# Nanobody mutations against an acyl-CoA-binding protein

The target is the acyl-CoA-binding protein of Cymbomonas tetramitiformis.

Target sequence: MTSIQEEFDKACQDAKKLPSSLPNEDRLYFYSHFKQATEGDISAPRPGMLDFTGKAKWDAWNQLKGMDKNDAMTKYLEKFRPMKDSCTE

Starting nanobody, numbered sequentially along the chain: EVQLVESGGGLVQAGGSLRLSCAASGSIAGIDLVGWYRQAPGKQRVVVASITSGGIRMYSNSVKGRFTISRDNAKNTVYLQMNSLKPEDTAVYYCWLSDLRTDDYWGQGTQVTVSS

Structure prediction before any mutation:
Amino acid sequence: MTSIQEEFDKACQDAKKLPSSLPNEDRLYFYSHFKQATEGDISAPRPGMLDFTGKAKWDAWNQLKGMDKNDAMTKYLEKFRPMKDSCTE
Amino acid sequence: EVQLVESGGGLVQAGGSLRLSCAASGSIAGIDLVGWYRQAPGKQRVVVASITSGGIRMYSNSVKGRFTISRDNAKNTVYLQMNSLKPEDTAVYYCWLSDLRTDDYWGQGTQVTVSS
């Protein structure tokens, strides 16, 4: 029986193989829930204007403030599981 | 894991030029945003220049017109051409790659010192 932690770790590795066509909303969903699951609430200041990707990542993570780490892990997996077959070798 | 190695820093007189290079150990072709931060002594890191995957270049007001960023996806290298350097440009310059899916990748930094 695979623990949820083991499945989460595997999914994080496999998600790196998702296609480049993955919408930005989905990329940010995975990023933010990964950060919330592994580090908890964001504590860093919001990046400046020229760091657009950092701002988007900060905003997505900040929206999850207060979410339990295990809940974030579960939500990550719920998002990833339907996409599992889209991972390329 | 992408490794970033900066080069081209050094000591230069005001009005001079330097070209910074940043070699990546992996592909940068799909990276959403690449660029250069700098950190002057006692200050926070700030972005001075960035370039999107689509080739859109952005500059801070303090370097606009003097610095030029470019990326060579085939060589996995990012460049910063710095002209008309001022003592205020003295800082450690960090190459950085940013993608929406992961934490940012950072170089070790290269010192640029501009003497008056």

Nothing here has been measured: the structures and all effects on binding are computed predictions.

## S98→G

In this binder, S98→G is predicted to leave binding about the same. The CDR3 serine donates or accepts a hydrogen bond with target T53, whereas glycine only grazes that residue. Framework Y37 meanwhile gains packing against target D51. The hydrogen bond appears dispensable, or its loss is offset. The starting design remains the incumbent, the best design so far, on which the next candidate is built.

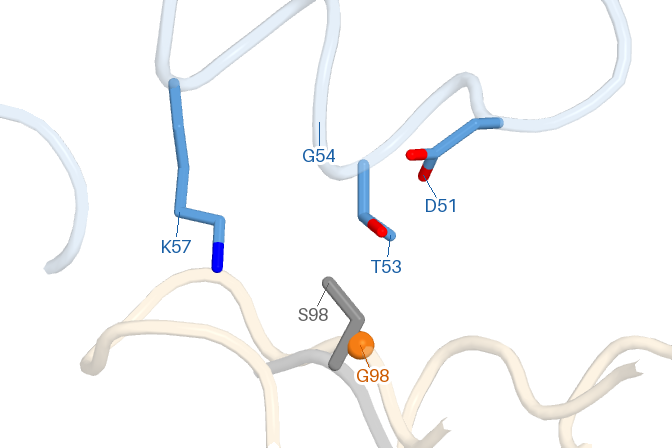
S98→G near target D51, T53 and K57, with the old side chain gray, the new one orange and target residues blue. In every panel, a dashed line is a polar contact in that particular model; only those that persist from model to model count as bonds in the text.

## L100→Y

The likely effect of L100→Y is that binding gets stronger. This CDR3 leucine lies against target N24, R27, L28 and T53, all in helices. Tyrosine keeps those contacts and also reaches target A56, so its larger ring probably fills the site more completely. Y100 is carried forward.

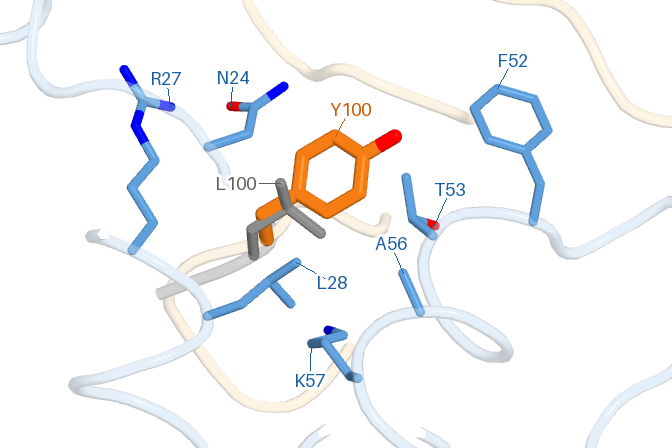
L100→Y among target N24, R27, L28, T53 and A56.

## Y59→Q

Introducing Y59→Q into the binder keeps its predicted affinity roughly level. Tyrosine and glutamine alike only brush target L50 from this CDR2 position, which suggests that the ring contributes little to the interface. The incumbent stays.

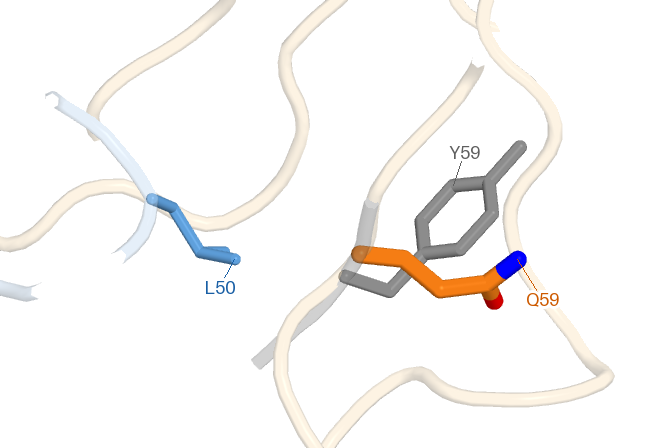
Y59→Q beside target L50.

## R101→M

In this binder, R101→M boosts predicted binding. The CDR3 arginine hydrogen-bonds to the backbone of target A15, but it also holds a positive charge against target R27. Methionine gives up the hydrogen bond and settles against target A15, R27 and F30. Relief from repulsion and added nonpolar contact plausibly both help. This candidate becomes the incumbent.

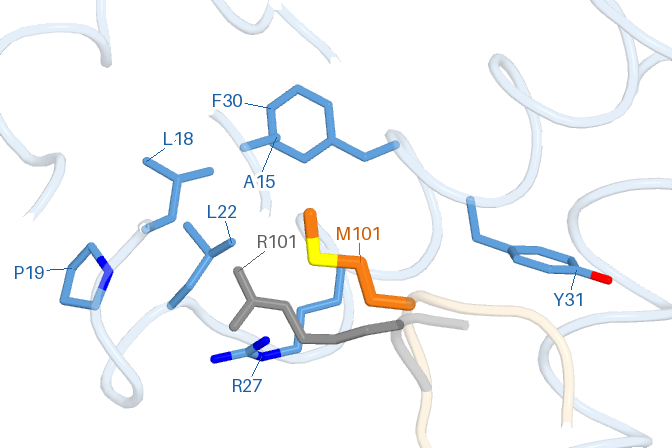
R101→M with target A15, R27 and F30.

## L33→I and M101→F

The expected effect of L33→I with M101→F is that binding gets much weaker. In CDR1, isoleucine retains leucine's contacts with target F52 and T53 but loses D51. In CDR3, phenylalanine keeps methionine's partners and adds target K16. A rigid ring or a branch near the backbone may fit poorly, but neither mutation is tested alone, and the contacts do not explain so large a drop. Both are discarded.

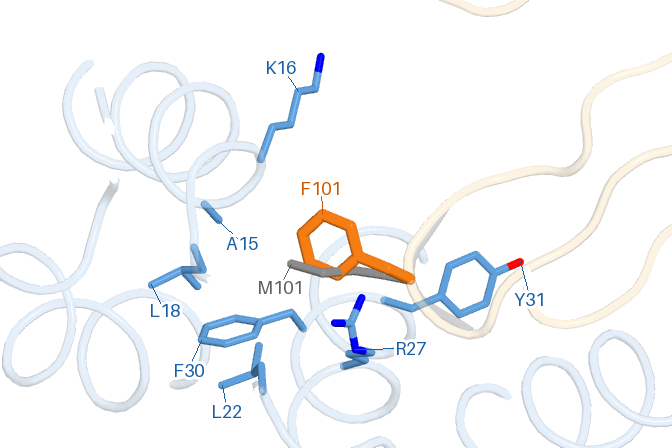
M101→F with target A15, K16, R27 and F30.

## S50→Y and Y59→I

Introducing S50→Y and Y59→I into CDR2 sharply lowers predicted affinity. In the incumbent, S50 hydrogen-bonds to the backbone of target L50, which binder Y59 hardly reaches. The candidate cannot be placed reliably on the target, so its contacts are unknown. Crowding by a bulky tyrosine at 50 is plausible, though its effect cannot be separated from that of the isoleucine. Neither is kept.

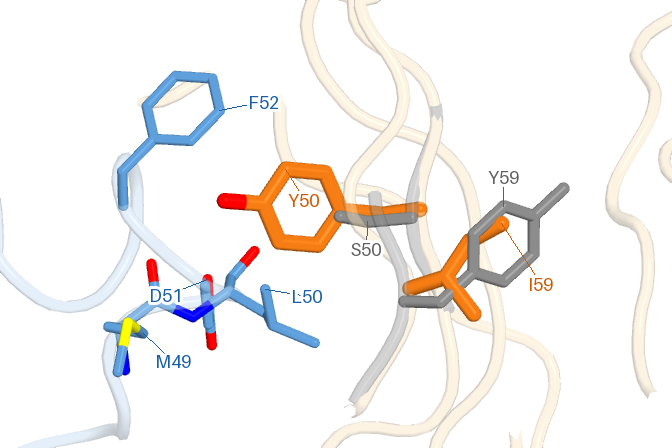
S50→Y and Y59→I laid onto the incumbent's pose, beside target M49, L50, D51 and F52.

## D104→Y

In this binder, D104→Y greatly reduces modelled binding. The CDR3 aspartate forms a salt bridge with target K57 while sitting near the like charge of target D51. Tyrosine instead rests on D51 and hydrogen-bonds to it, and binder Y37 loses its own hydrogen bond to that residue. The new contacts seem a poor exchange for the lost ones, and D104 stays.

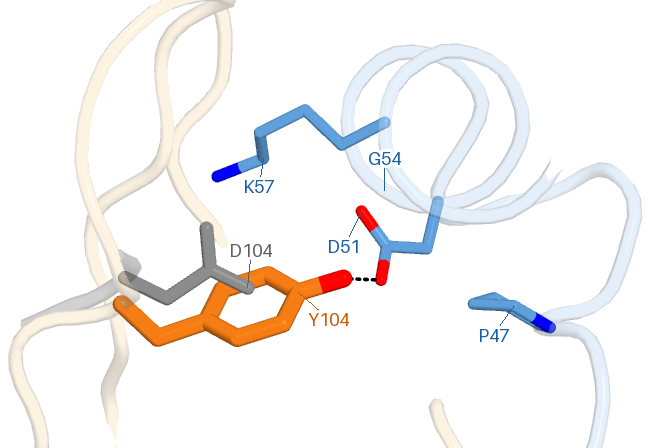
D104→Y near target D51, G54 and K57.

## S98→T

The predicted effect of S98→T is that binding gets far weaker. Threonine replaces serine's hydrogen bond to target T53 with packing, and bonds to target K57 instead. Binder D103 also loses its hydrogen bond to target Y31. Since glycine is tolerated here, the missing T53 bond is an unlikely cause; the extra methyl group may instead shift CDR3. The incumbent keeps serine.

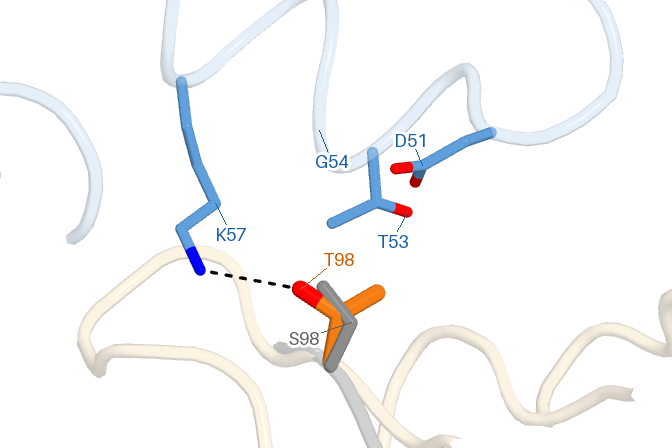
S98→T near target T53, G54 and K57.

## D32→T

Introducing D32→T leaves the binder's computed affinity essentially unchanged. This CDR1 aspartate forms a salt bridge with target R27 in the starting design, but in the incumbent it merely skims target T53. Threonine makes fuller contact with target F52 and T53, to no evident benefit, and is not adopted.

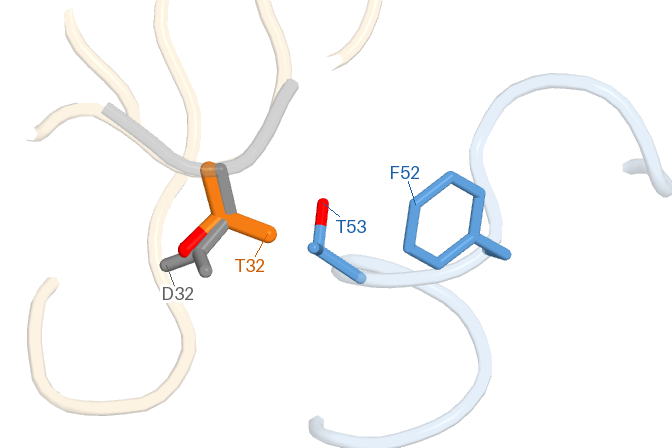
D32→T beside target F52 and T53.

## L33→Y and Y100→Q

In this binder, L33→Y with Y100→Q severely reduces predicted binding. The incumbent's L33 contacts target D51, F52 and T53, while its Y100 spans target N24, R27, L28, F52, T53 and A56. No dependable binding arrangement emerges for the candidate. Added bulk at 33, loss of the ring at 100, or both could be responsible. The incumbent stands.

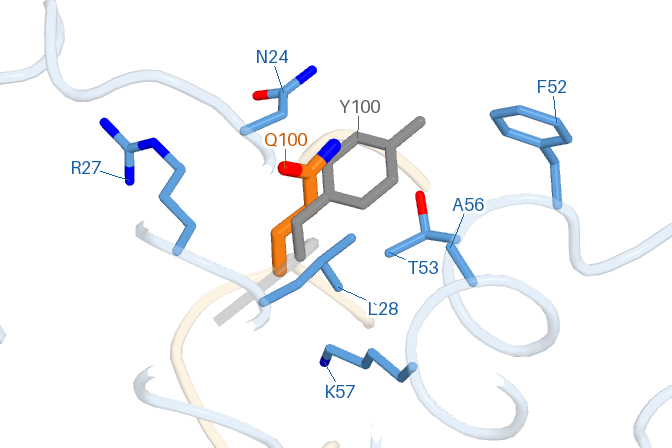
Y100→Q among target N24, R27, L28, F52, T53 and A56.

## Y100→L

The likely effect of the reversion Y100→L is that binding gets weaker. Leucine still meets target N24, R27, L28 and T53, but no longer reaches F52 or A56. Binder D32 and D99 gain salt bridges to target R27, which apparently do not make up for the broader coverage of the ring. Y100 is retained.

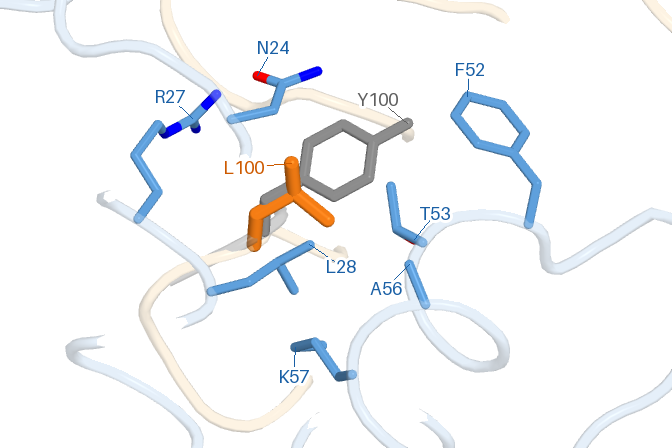
Y100→L with target N24, R27, L28, F52, T53 and A56.

## D32→L and L33→V

Introducing D32→L and L33→V into the binder raises its predicted affinity. Leucine at 32, like aspartate, makes only glancing contact with target T53. The smaller valine at 33 keeps target F52 but releases D51 and T53. Elsewhere, framework V47 gains contact with target D51, and binder S50 loses its hydrogen bond to the target L50 backbone.

This target loop may be settling differently against the nanobody, but the contacts offer no clear explanation, and neither mutation can take the credit alone. Both enter the incumbent, alongside Y100 and M101.

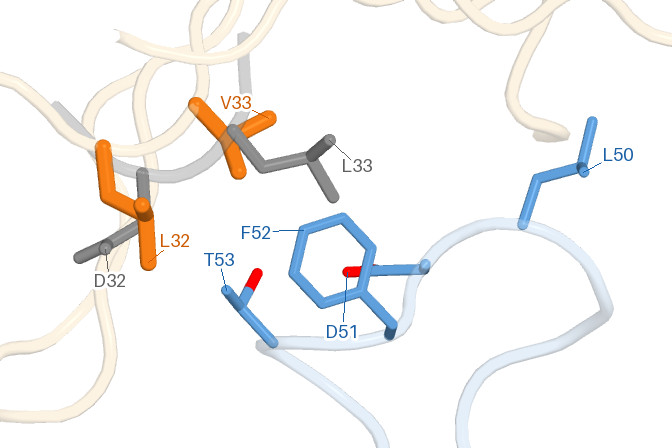
D32→L and L33→V beside target L50, D51, F52 and T53.

## T102→K

In this binder, T102→K is expected to reduce binding. Either CDR3 residue hydrogen-bonds to target K57 through its backbone, and binder L32 gains packing against target T53, so no lost contact accounts for the result. Extra positive charge may be unwelcome on a loop facing target R27, K35 and K57. T102 stays.

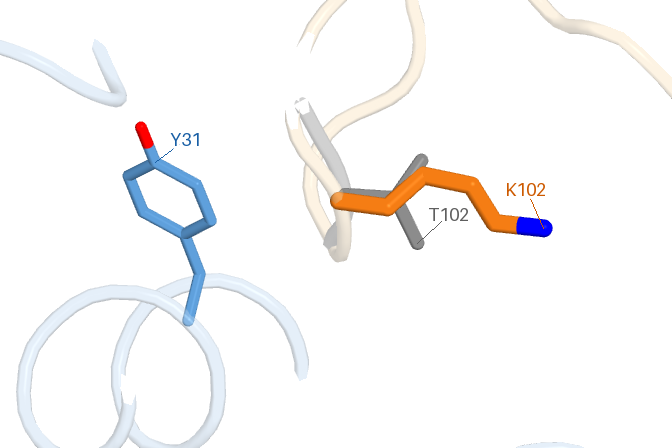
T102→K near target Y31.

## D104→E

The computed effect of D104→E is that binding gets weaker. Glutamate preserves the salt bridge with target K57 and no longer sits close to the negative charge of target D51, so the contacts alone would suggest a gain. Perhaps the shorter, less flexible aspartate makes the bridge with better geometry. The incumbent keeps it.

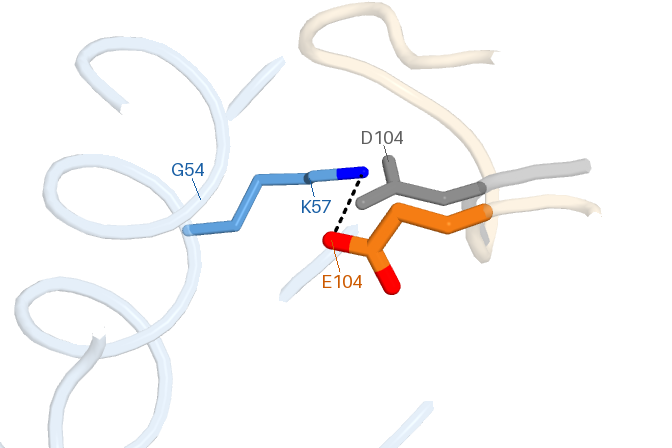
D104→E with target G54 and K57.

## D99→V

Introducing D99→V into CDR3 steeply lowers modelled affinity. The backbone hydrogen bond to target K57 survives, but contacts shift elsewhere. Binder Y37 and V47 lose their packing against target D51, and binder Y100 loses target F52. In return, binder L32 and V33 close on target T53, and binder S50 regains its bond to target L50. Such scattered changes suggest that aspartate supports a loop shape that the branched, nonpolar valine disturbs. D99 is retained.

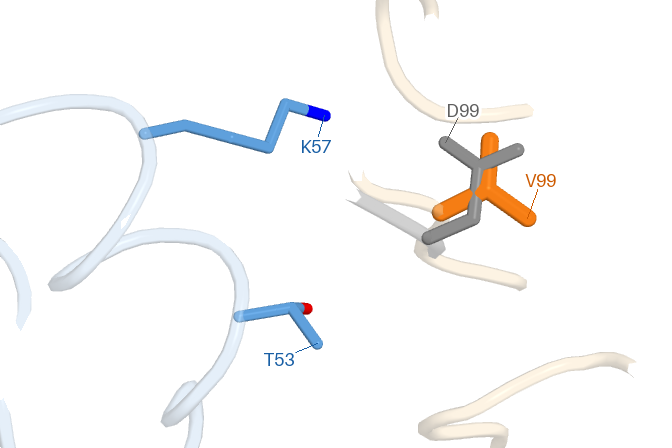
D99→V near target T53 and K57.

## S98→R and Y100→M

In this binder, S98→R with Y100→M is predicted to reduce binding drastically. The mutations replace a small hydrogen-bonding partner of target T53 and the ring that covers target N24, R27, L28, F52, T53 and A56. The candidate's placement is too uncertain to assign contacts. Arginine may be too large and too positive near target K57, and methionine may cover less surface, but their shares are unresolved. Neither is carried forward.

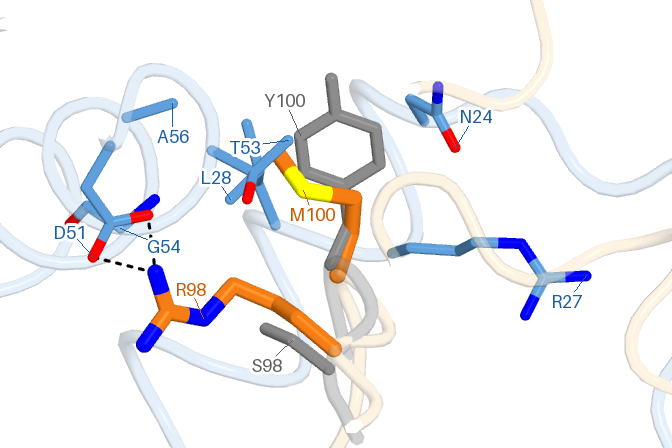
S98→R and Y100→M with target N24, R27, L28, D51, T53 and A56.

## M101→R

The expected effect of the reversion M101→R is that binding gets weaker. Arginine hydrogen-bonds to the backbones of target A15 and K16 and lies along K16 and R27. However, it loses methionine's packing with target A15 and F30 and returns a positive charge to the side of R27. As in the earlier swap, neutral packing seems worth more here than hydrogen bonds. M101 stays.

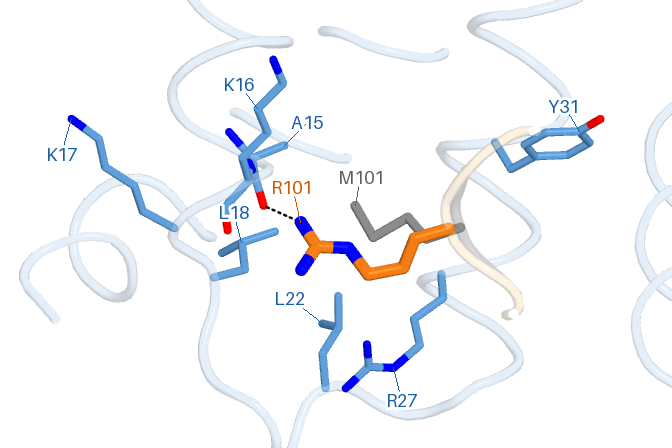
M101→R with target A15, K16 and R27.

## Y100→N

Introducing Y100→N greatly lowers the binder's predicted affinity. Asparagine hydrogen-bonds to target N24 and still touches L28, but gives up R27, F52, T53 and A56. Binder L32 picks up packing with target T53. A small polar side chain probably leaves much of the site empty, consistent with the milder loss for leucine, which covers more of it. The incumbent is unchanged.

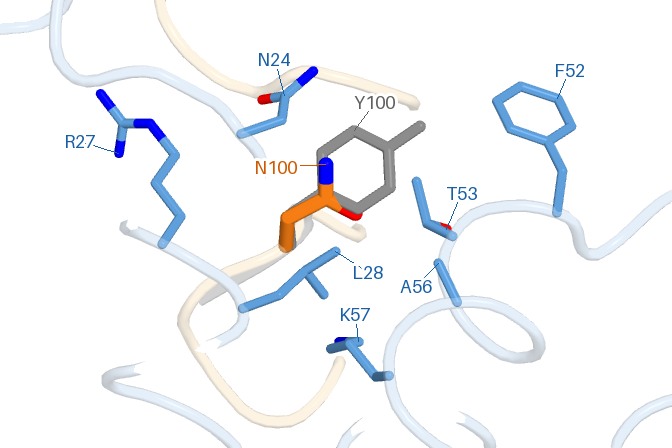
Y100→N among target N24, R27, L28, F52, T53 and A56.

## M58→W

In this binder, M58→W strongly reduces computed binding. The CDR2 methionine rests against target F52, and with tryptophan no trustworthy position for the nanobody is found. The large, rigid indole may not fit where a flexible chain can adapt to the phenyl ring. M58 is kept.

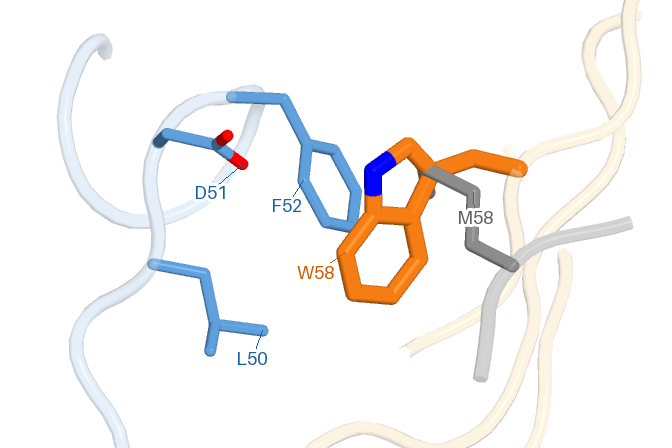
M58→W beside target L50, D51 and F52.

## The design with D32→L, L33→V, L100→Y and R101→M

The best design overall carries these four mutations. It is predicted to bind far better than the starting nanobody, and its interface is modelled with confidence.

Final sequence: EVQLVESGGGLVQAGGSLRLSCAASGSIAGILVVGWYRQAPGKQRVVVASITSGGIRMYSNSVKGRFTISRDNAKNTVYLQMNSLKPEDTAVYYCWLSDYMTDDYWGQGTQVTVSS

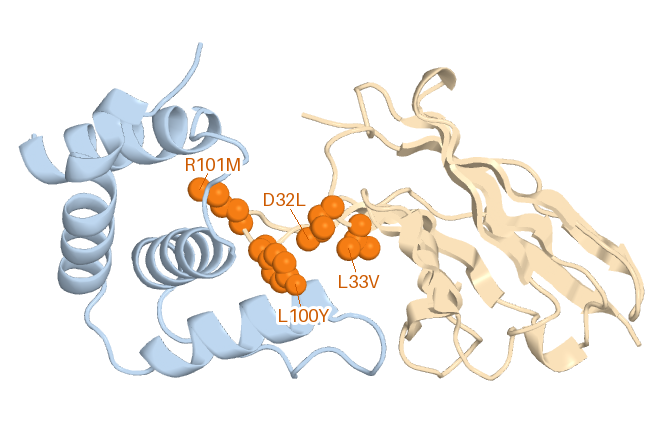
The whole final complex, with the target pale blue, the binder pale orange and the side chains that differ from the start as orange spheres.

## What the predictions favor against this target

CDR3 carries the contact with the target's helices. The predictions favor a broad aromatic side chain at binder position 100, where tyrosine outperforms leucine and asparagine, and a neutral, flexible methionine at 101 beside target A15, R27 and F30. Binder D103 and D104 pair with target K35 and K57 respectively. D103 is never varied, while at 104 aspartate is preferred even over glutamate. The backbones of binder D99 and T102 also hold target K57, and position 98 does best with serine or glycine.

Around target L50, D51 and F52, the modelled interface uses framework Y37 and V47 together with binder V33, T52, M58 and W96, mostly through packing. Leucine at 32 and valine at 33 are favored as a pair, and position 59 tolerates glutamine.

The predictions argue against positive charge at binder positions 101 and 102, extra bulk at 58 and 98, valine at 99, smaller side chains at 100, and trading the salt bridge at 104 for an aromatic contact.